The target was an HTH arsR-type domain-containing protein from Liquorilactobacillus.

Target sequence: MSAKKIFPAQATEQEQLAEAEQIFKLLSNPVRLKMLKLLEKSSLNVNQLANSLQLEQSAVSHQLAILRQHQLVVAQRQGKANFYHLDDPHIIDIIDEGLAHADHVIRGKLHGQ

Starting minibinder sequence: SDSVPGVSPEEQREAMGLAEGMARYLLRRAIARGESERSFRKIMEALVRGFSEVLSERALERFLAAQMRAFRRAAQ

In silico complex, binder last:
Amino acid sequence: MSAKKIFPAQATEQEQLAEAEQIFKLLSNPVRLKMLKLLEKSSLNVNQLANSLQLEQSAVSHQLAILRQHQLVVAQRQGKANFYHLDDPHIIDIIDEGLAHADHVIRGKLHGQ
Amino acid sequence: SDSVPGVSPEEQREAMGLAEGMARYLLRRAIARGESERSFRKIMEALVRGFSEVLSERALERFLAAQMRAFRRAAQ
Repeated sequence: MSAKKIFPAQATEQEQLAEAEQIFKLLSNPVRLKMLKLLEKSSLNVNQLANSLQLEQSAVSHQLAILRQHQLVVAQRQGKANFYHLDDPHIIDIIDEGLAHADHVIRGKLHGQ
Repeated sequence: SDSVPGVSPEEQREAMGLAEGMARYLLRRAIARGESERSFRKIMEALVRGFSEVLSERALERFLAAQMRAFRRAAQ
């Protein structure tokens, strides 16, 4: 007699590719991608993110709502403010490559050095 | 030169840079894992579909072709 664990079914290739497409769609916005990179390092509130990204707090709140809706970040109340952190840190490597290359392209190509 | 409604040329350049950086990471991972060309194309097509609202179809077709050429070169 063997003990059996109840596992959710392993994701099919089609399900994995659909999930990847959704993640790429979310990461195609540089503001969301930069927020995710900042949140990998520490939990941050709207004011801290707005200062780091040089954006209005309302714009930051809107982007955080999108990321939270898609379960990339979690909000935790701490005192008077919500602090955000990554829900799935395993995407950070692709985020790091995306941001690093985008920054190089914008700074280098525009000036023809 | 390819317009996308609601997306400025600067936003398109940044989006292309993001897609290119992600593709470079995925290419390195695919080579390290010994992934087939068919498998790599499927993940690149998912990347292309993910960026379809911010990059033009023409830019994405050129991008996909370039990534597949890079994969074939690296896989030799």

However plausible, all structures and binding effects described here were computed rather than measured.

E20→G + Y25→F + R49→F + F51→S in the binder was expected to lower affinity for the target sharply. Binder E20 had hydrogen-bonded to target H101, and R49 had formed a salt bridge with target E21. The rings of binder Y25 and F51 had rested against target D93, I94 and E97, and F24 and S28, respectively. The mutant could not be placed reliably, leaving the responsible mutation unidentified.

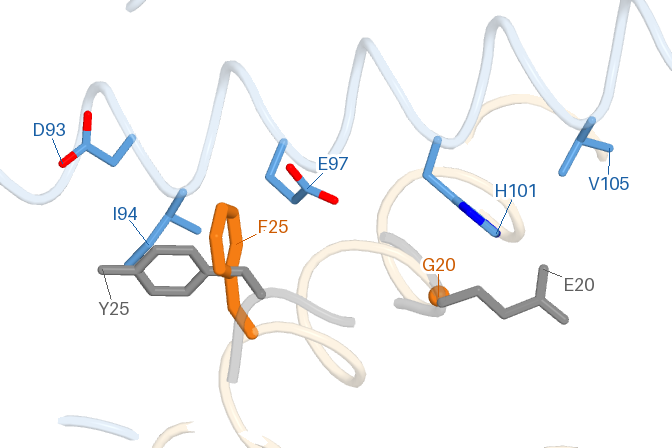
Y25→F and E20→G with target D93, I94, E97 and H101; in close-ups, old side chains are gray, new ones orange and target residues blue. The close-ups each come from a single predicted structure, whose polar contacts are dashed; the text follows the consensus of the predictions, so the two can differ.

The likely effect of A46→V + F51→M was weaker predicted binding than that of the running best, still the starting design. Valine added target L17 and A20 to alanine's contacts with E21 and F24, but binder K42 lost L17. Methionine kept target S28 and gave up F24, so crowding and a lost aromatic contact were both possible causes.

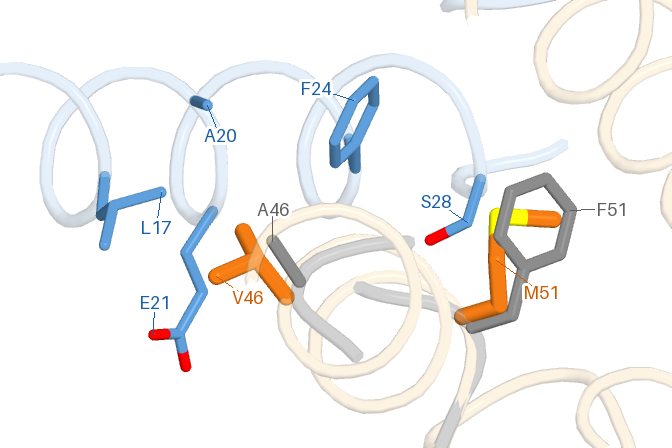
A46→V and F51→M with target L17, A20, E21, F24 and S28.

Upon K42→V + G50→A, the modelled complex formed far less readily. Valine still touched target L17 but could not replace lysine's salt bridge to E13. Alanine pressed against target F24 and K25, which glycine had only grazed, and gained a backbone hydrogen bond to S28. Binder E53 lost its salt bridge to K25, so the new contacts apparently did not compensate for the lost charge pairs.

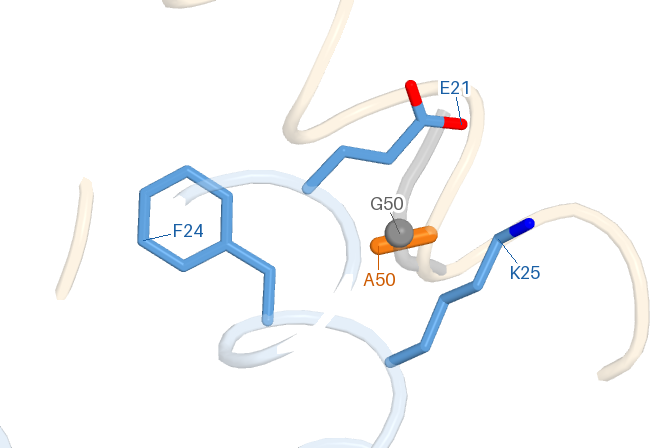
G50→A with target E21, F24 and K25.

For the binder carrying M22→V + F51→H, predicted association was strongly disfavored relative to the running best. No dependable arrangement emerged. Binder M22 had reached target F24, L27 and I94, a hydrophobic patch that the shorter valine might not span, while histidine put a more polar ring where F51 had met target F24.

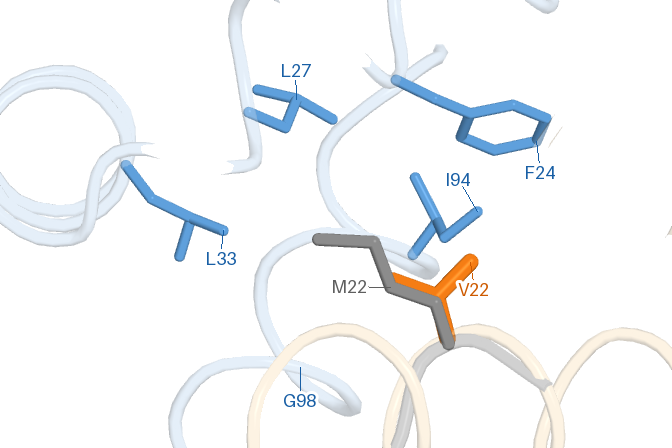
M22→V, laid onto the earlier design's pose, with target F24, L27, L33 and I94.

Put simply, G21→T + Y25→H + A46→M + R49→Y made this binder stick much less tightly in the prediction. Its position on the target was uncertain. Binder G21 had skimmed target E97, G98 and H101, and A46 had sat against E21 and F24, so larger residues may not have fitted. The mutant also gave up the binder's Y25 ring and the charge of R49.

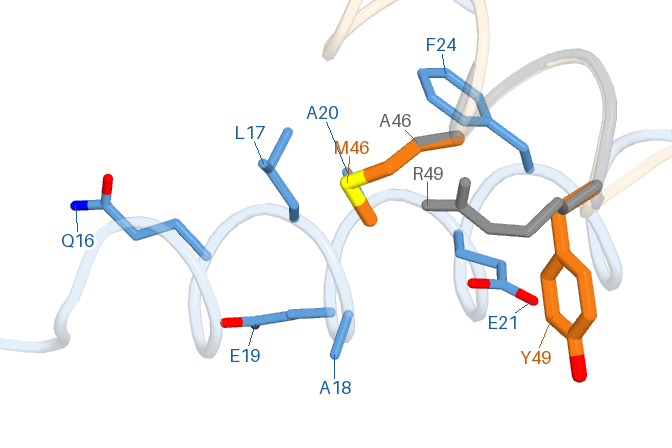
A46→M and R49→Y, laid onto the earlier design's pose, with target L17, A20, E21 and F24.

R13→Y + A66→E in the binder was expected to raise affinity, and this mutant became the running best. Arginine had made no lasting contact, whereas tyrosine lay against target K109, perhaps using the lysine's aliphatic stem without bringing a like charge. Binder M22 also gained target L33. Position 66, in the third helix, stayed off the interface, but its contribution could not be separated.

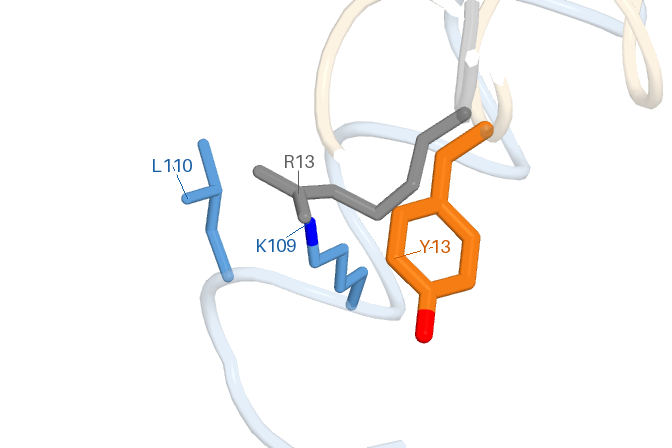
R13→Y with target K109 and L110.

The likely effect of L18→F + Y25→W + L26→R + G50→Y was much weaker predicted binding. Binder L18 had nestled among target P30, L33, G98, L99 and A102, and L26 had touched F24. Every mutation added bulk, and arginine brought charge to a hydrophobic contact. The mutant had no trustworthy placement, so overcrowding remained an inference.

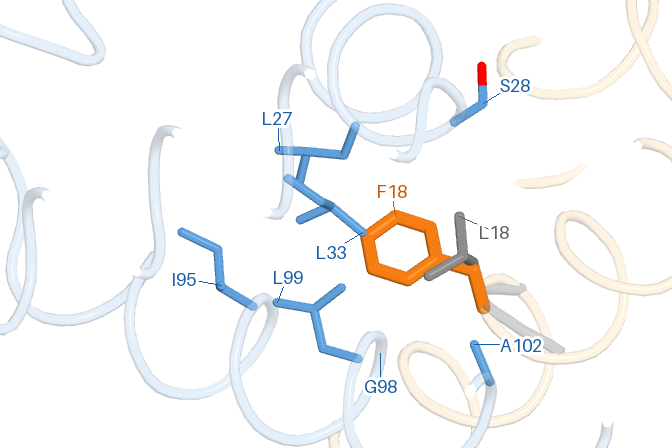
L18→F, laid onto the earlier design's pose, with target L33, G98, L99 and A102.

Upon E20→D + A46→V, the modelled complex formed less readily. Aspartate kept the hydrogen bond to target H101 and also lay against it. Valine again added target L17 and A20 while binder K42 lost L17, and binder M22 lost target L33. The recurrence suggested that a branched residue at 46 disturbed its neighbors, though neither mutant isolated it.

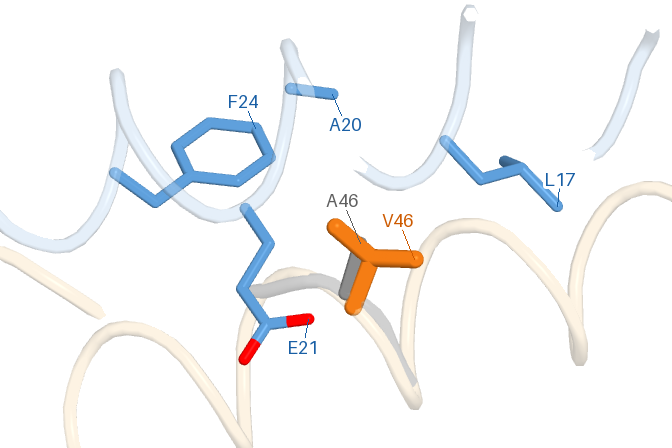
A46→V with target L17, A20, E21 and F24.

For the binder carrying L18→S + L26→M, predicted association was on par with the running best, which was retained. Serine kept only target G98 from leucine's pocket, and methionine scarcely reached F24. Binder M22 exchanged target L33 for G98, while binder Y13 lost K109 and binder R24 lost its hydrogen bond to H101. The contacts did not explain why these losses cost so little.

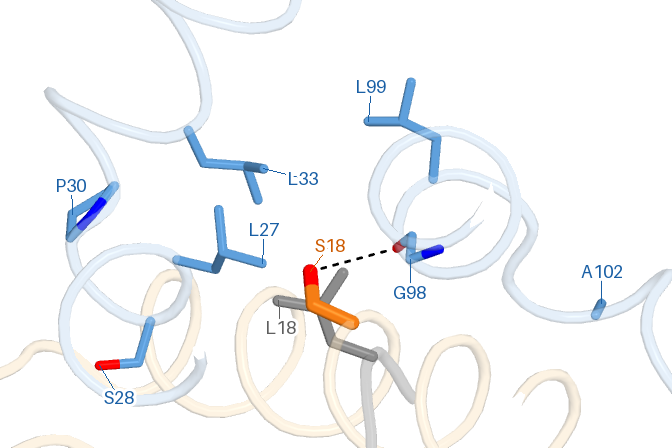
L18→S with target P30, L33, G98, L99 and A102.

Put simply, E14→I + A32→E made this binder stick more tightly in the prediction, and both mutations were carried forward. Glutamate at 14 had touched target P30 and I106, whereas isoleucine touched only P30. An uncharged side chain may have suited this nonpolar surface better. Binder position 32 made no stable contact before or after.

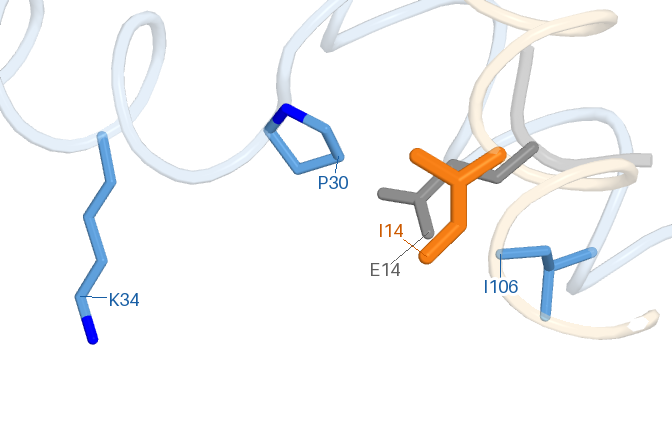
E14→I with target P30 and I106.

L18→D + E20→R in the binder was expected to lower affinity greatly. Aspartate retained target L33 but lost G98, L99 and A102, and arginine lost the hydrogen bond to H101. A new salt bridge from binder R24 to target E97 did not make up the difference. Since serine had been tolerated at 18, charge in this nonpolar pocket seemed a likelier problem than reduced size.

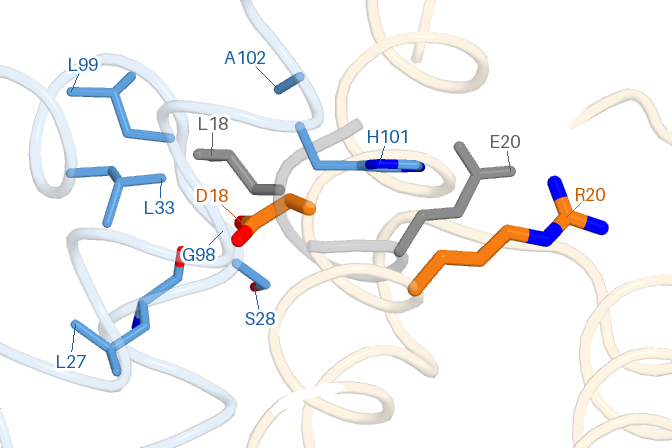
L18→D and E20→R with target L33, G98, L99, H101 and A102.

The likely effect of Y13→R + I14→L + G17→A + I43→L was stronger predicted binding, and the mutant became the running best. Alanine at 17 met target A102 and V105 where glycine had only brushed the surface, plausibly filling a gap while stabilizing the binder's first helix. Leucine at 14 kept target P30, and leucine at 43 kept F24 but released L17. Tyrosine at 13 had by then hardly touched target K109, and the gain came despite the restored arginine's like charge there. No mutation could be credited alone.

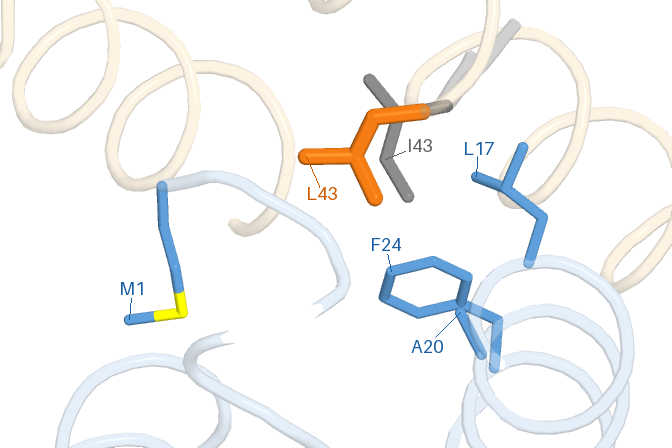
I43→L with target L17, A20 and F24.

Upon E35→Y + G50→A, the modelled complex formed much less readily. Binder E35, in a loop, had only grazed target S2, and tyrosine found no lasting partner. Alanine again pressed against target F24 and K25. Binder M22 gained target F24 and K42 added contact with E13, but binder L18 lost L99. Another large loss with G50→A suggested that even a methyl group unsettled the fit.

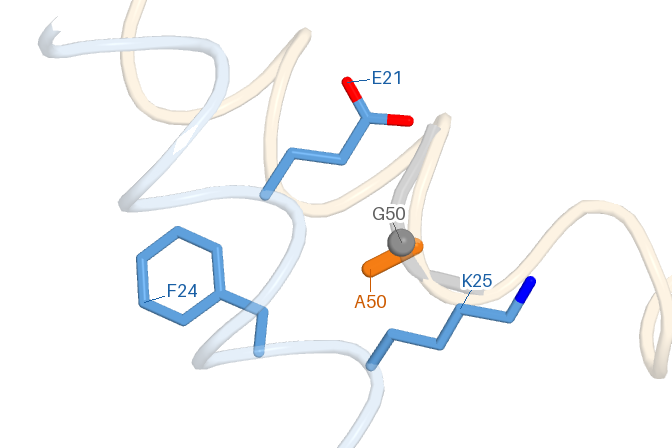
G50→A with target E21, F24 and K25.

For the binder carrying L18→F + R49→F, predicted association was disfavored relative to the running best. The ring at 18 gained target L27 and I95 but lost A102, while that at 49 touched E21 without arginine's salt bridge. Binder G50 gained a backbone hydrogen bond to target S28, and M22 traded L27 for F24. Binder L14 lost target P30 and E20 lost its bond to H101, consistent with the larger ring at 18 shifting the first helix.

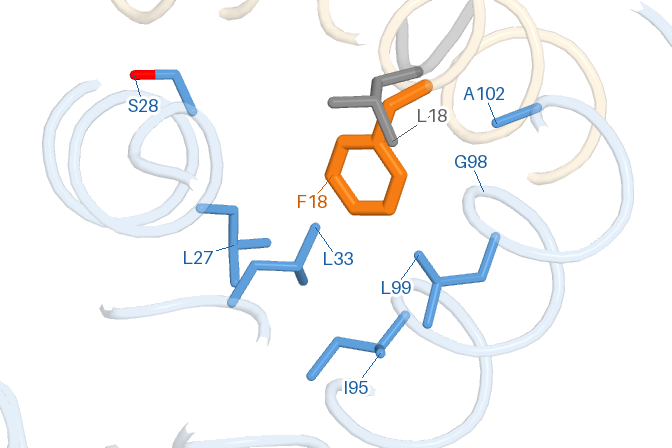
L18→F with target L27, L33, I95, G98 and L99.

Put simply, Y25→M + R29→G made this binder stick less tightly in the prediction. Methionine preserved contact with target D93, I94 and E97 but could not supply tyrosine's hydrogen bond to D93. Both positions lost target M1, and glycine may also have loosened the binder's helix.

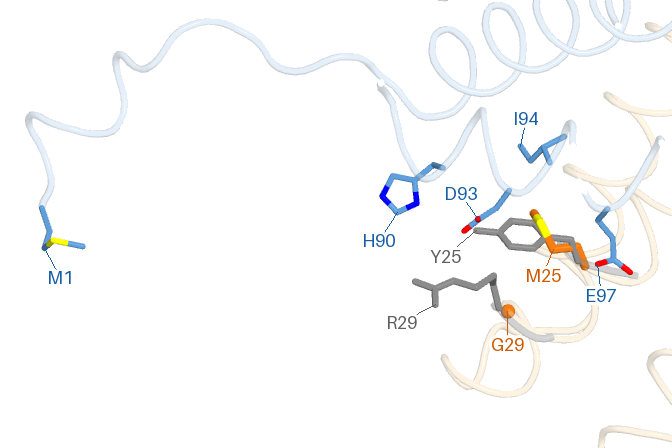
Y25→M and R29→G with target M1, D93, I94 and E97.

L43→I + F51→V in the binder was expected to lower affinity markedly. Isoleucine touched target L17 instead of F24, and valine fell almost out of reach of S28. Because earlier running bests had carried I43, the lost ring at 51 was the stronger suspect.

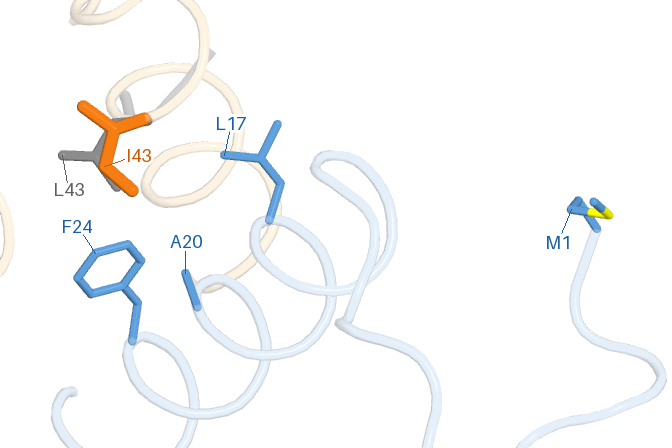
L43→I with target L17, A20 and F24.

The best design overall carried E14→L + G17→A + A32→E + I43→L + A66→E relative to the start. It was predicted to bind far better, with a confidently modelled interface.

Final sequence: SDSVPGVSPEEQRLAMALAEGMARYLLRRAIERGESERSFRKLMEALVRGFSEVLSERALERFLAEQMRAFRRAAQ

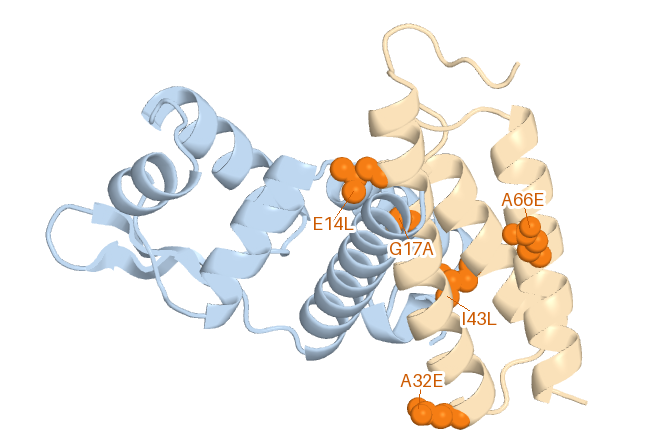
The whole final complex, with the target pale blue, the binder pale orange and side chains differing from the start as orange spheres.

The predictions favored a hydrophobic center spread over two binder helices, although mutations were always tested in combination. On the first helix, they favored L14 against target P30, a small A17 against A102 and V105, and a long, flexible M22 against L27, L33 and I94. Binder L18 occupied the pocket by target L33, G98, L99 and A102, where serine was tolerated but mutants with aspartate or phenylalanine fared worse. On the second helix, binder A46, L43 and L47 met target F24, as did L26 from the first, and the F51 ring lay against S28.

Around this center, the favored design offered complementary polar groups. Binder E20 and R24 hydrogen-bonded to target H101, and binder Y25 to D93. Binder R28 paired with target E97, R38 and K42 with E13, R49 with E21, and E53 with target K25. The predictions argued against removing the charges at binder positions 42 and 49, replacing the rings at 25 and 51, or enlarging A46, G50 and possibly G21, even where a larger side chain made new contacts.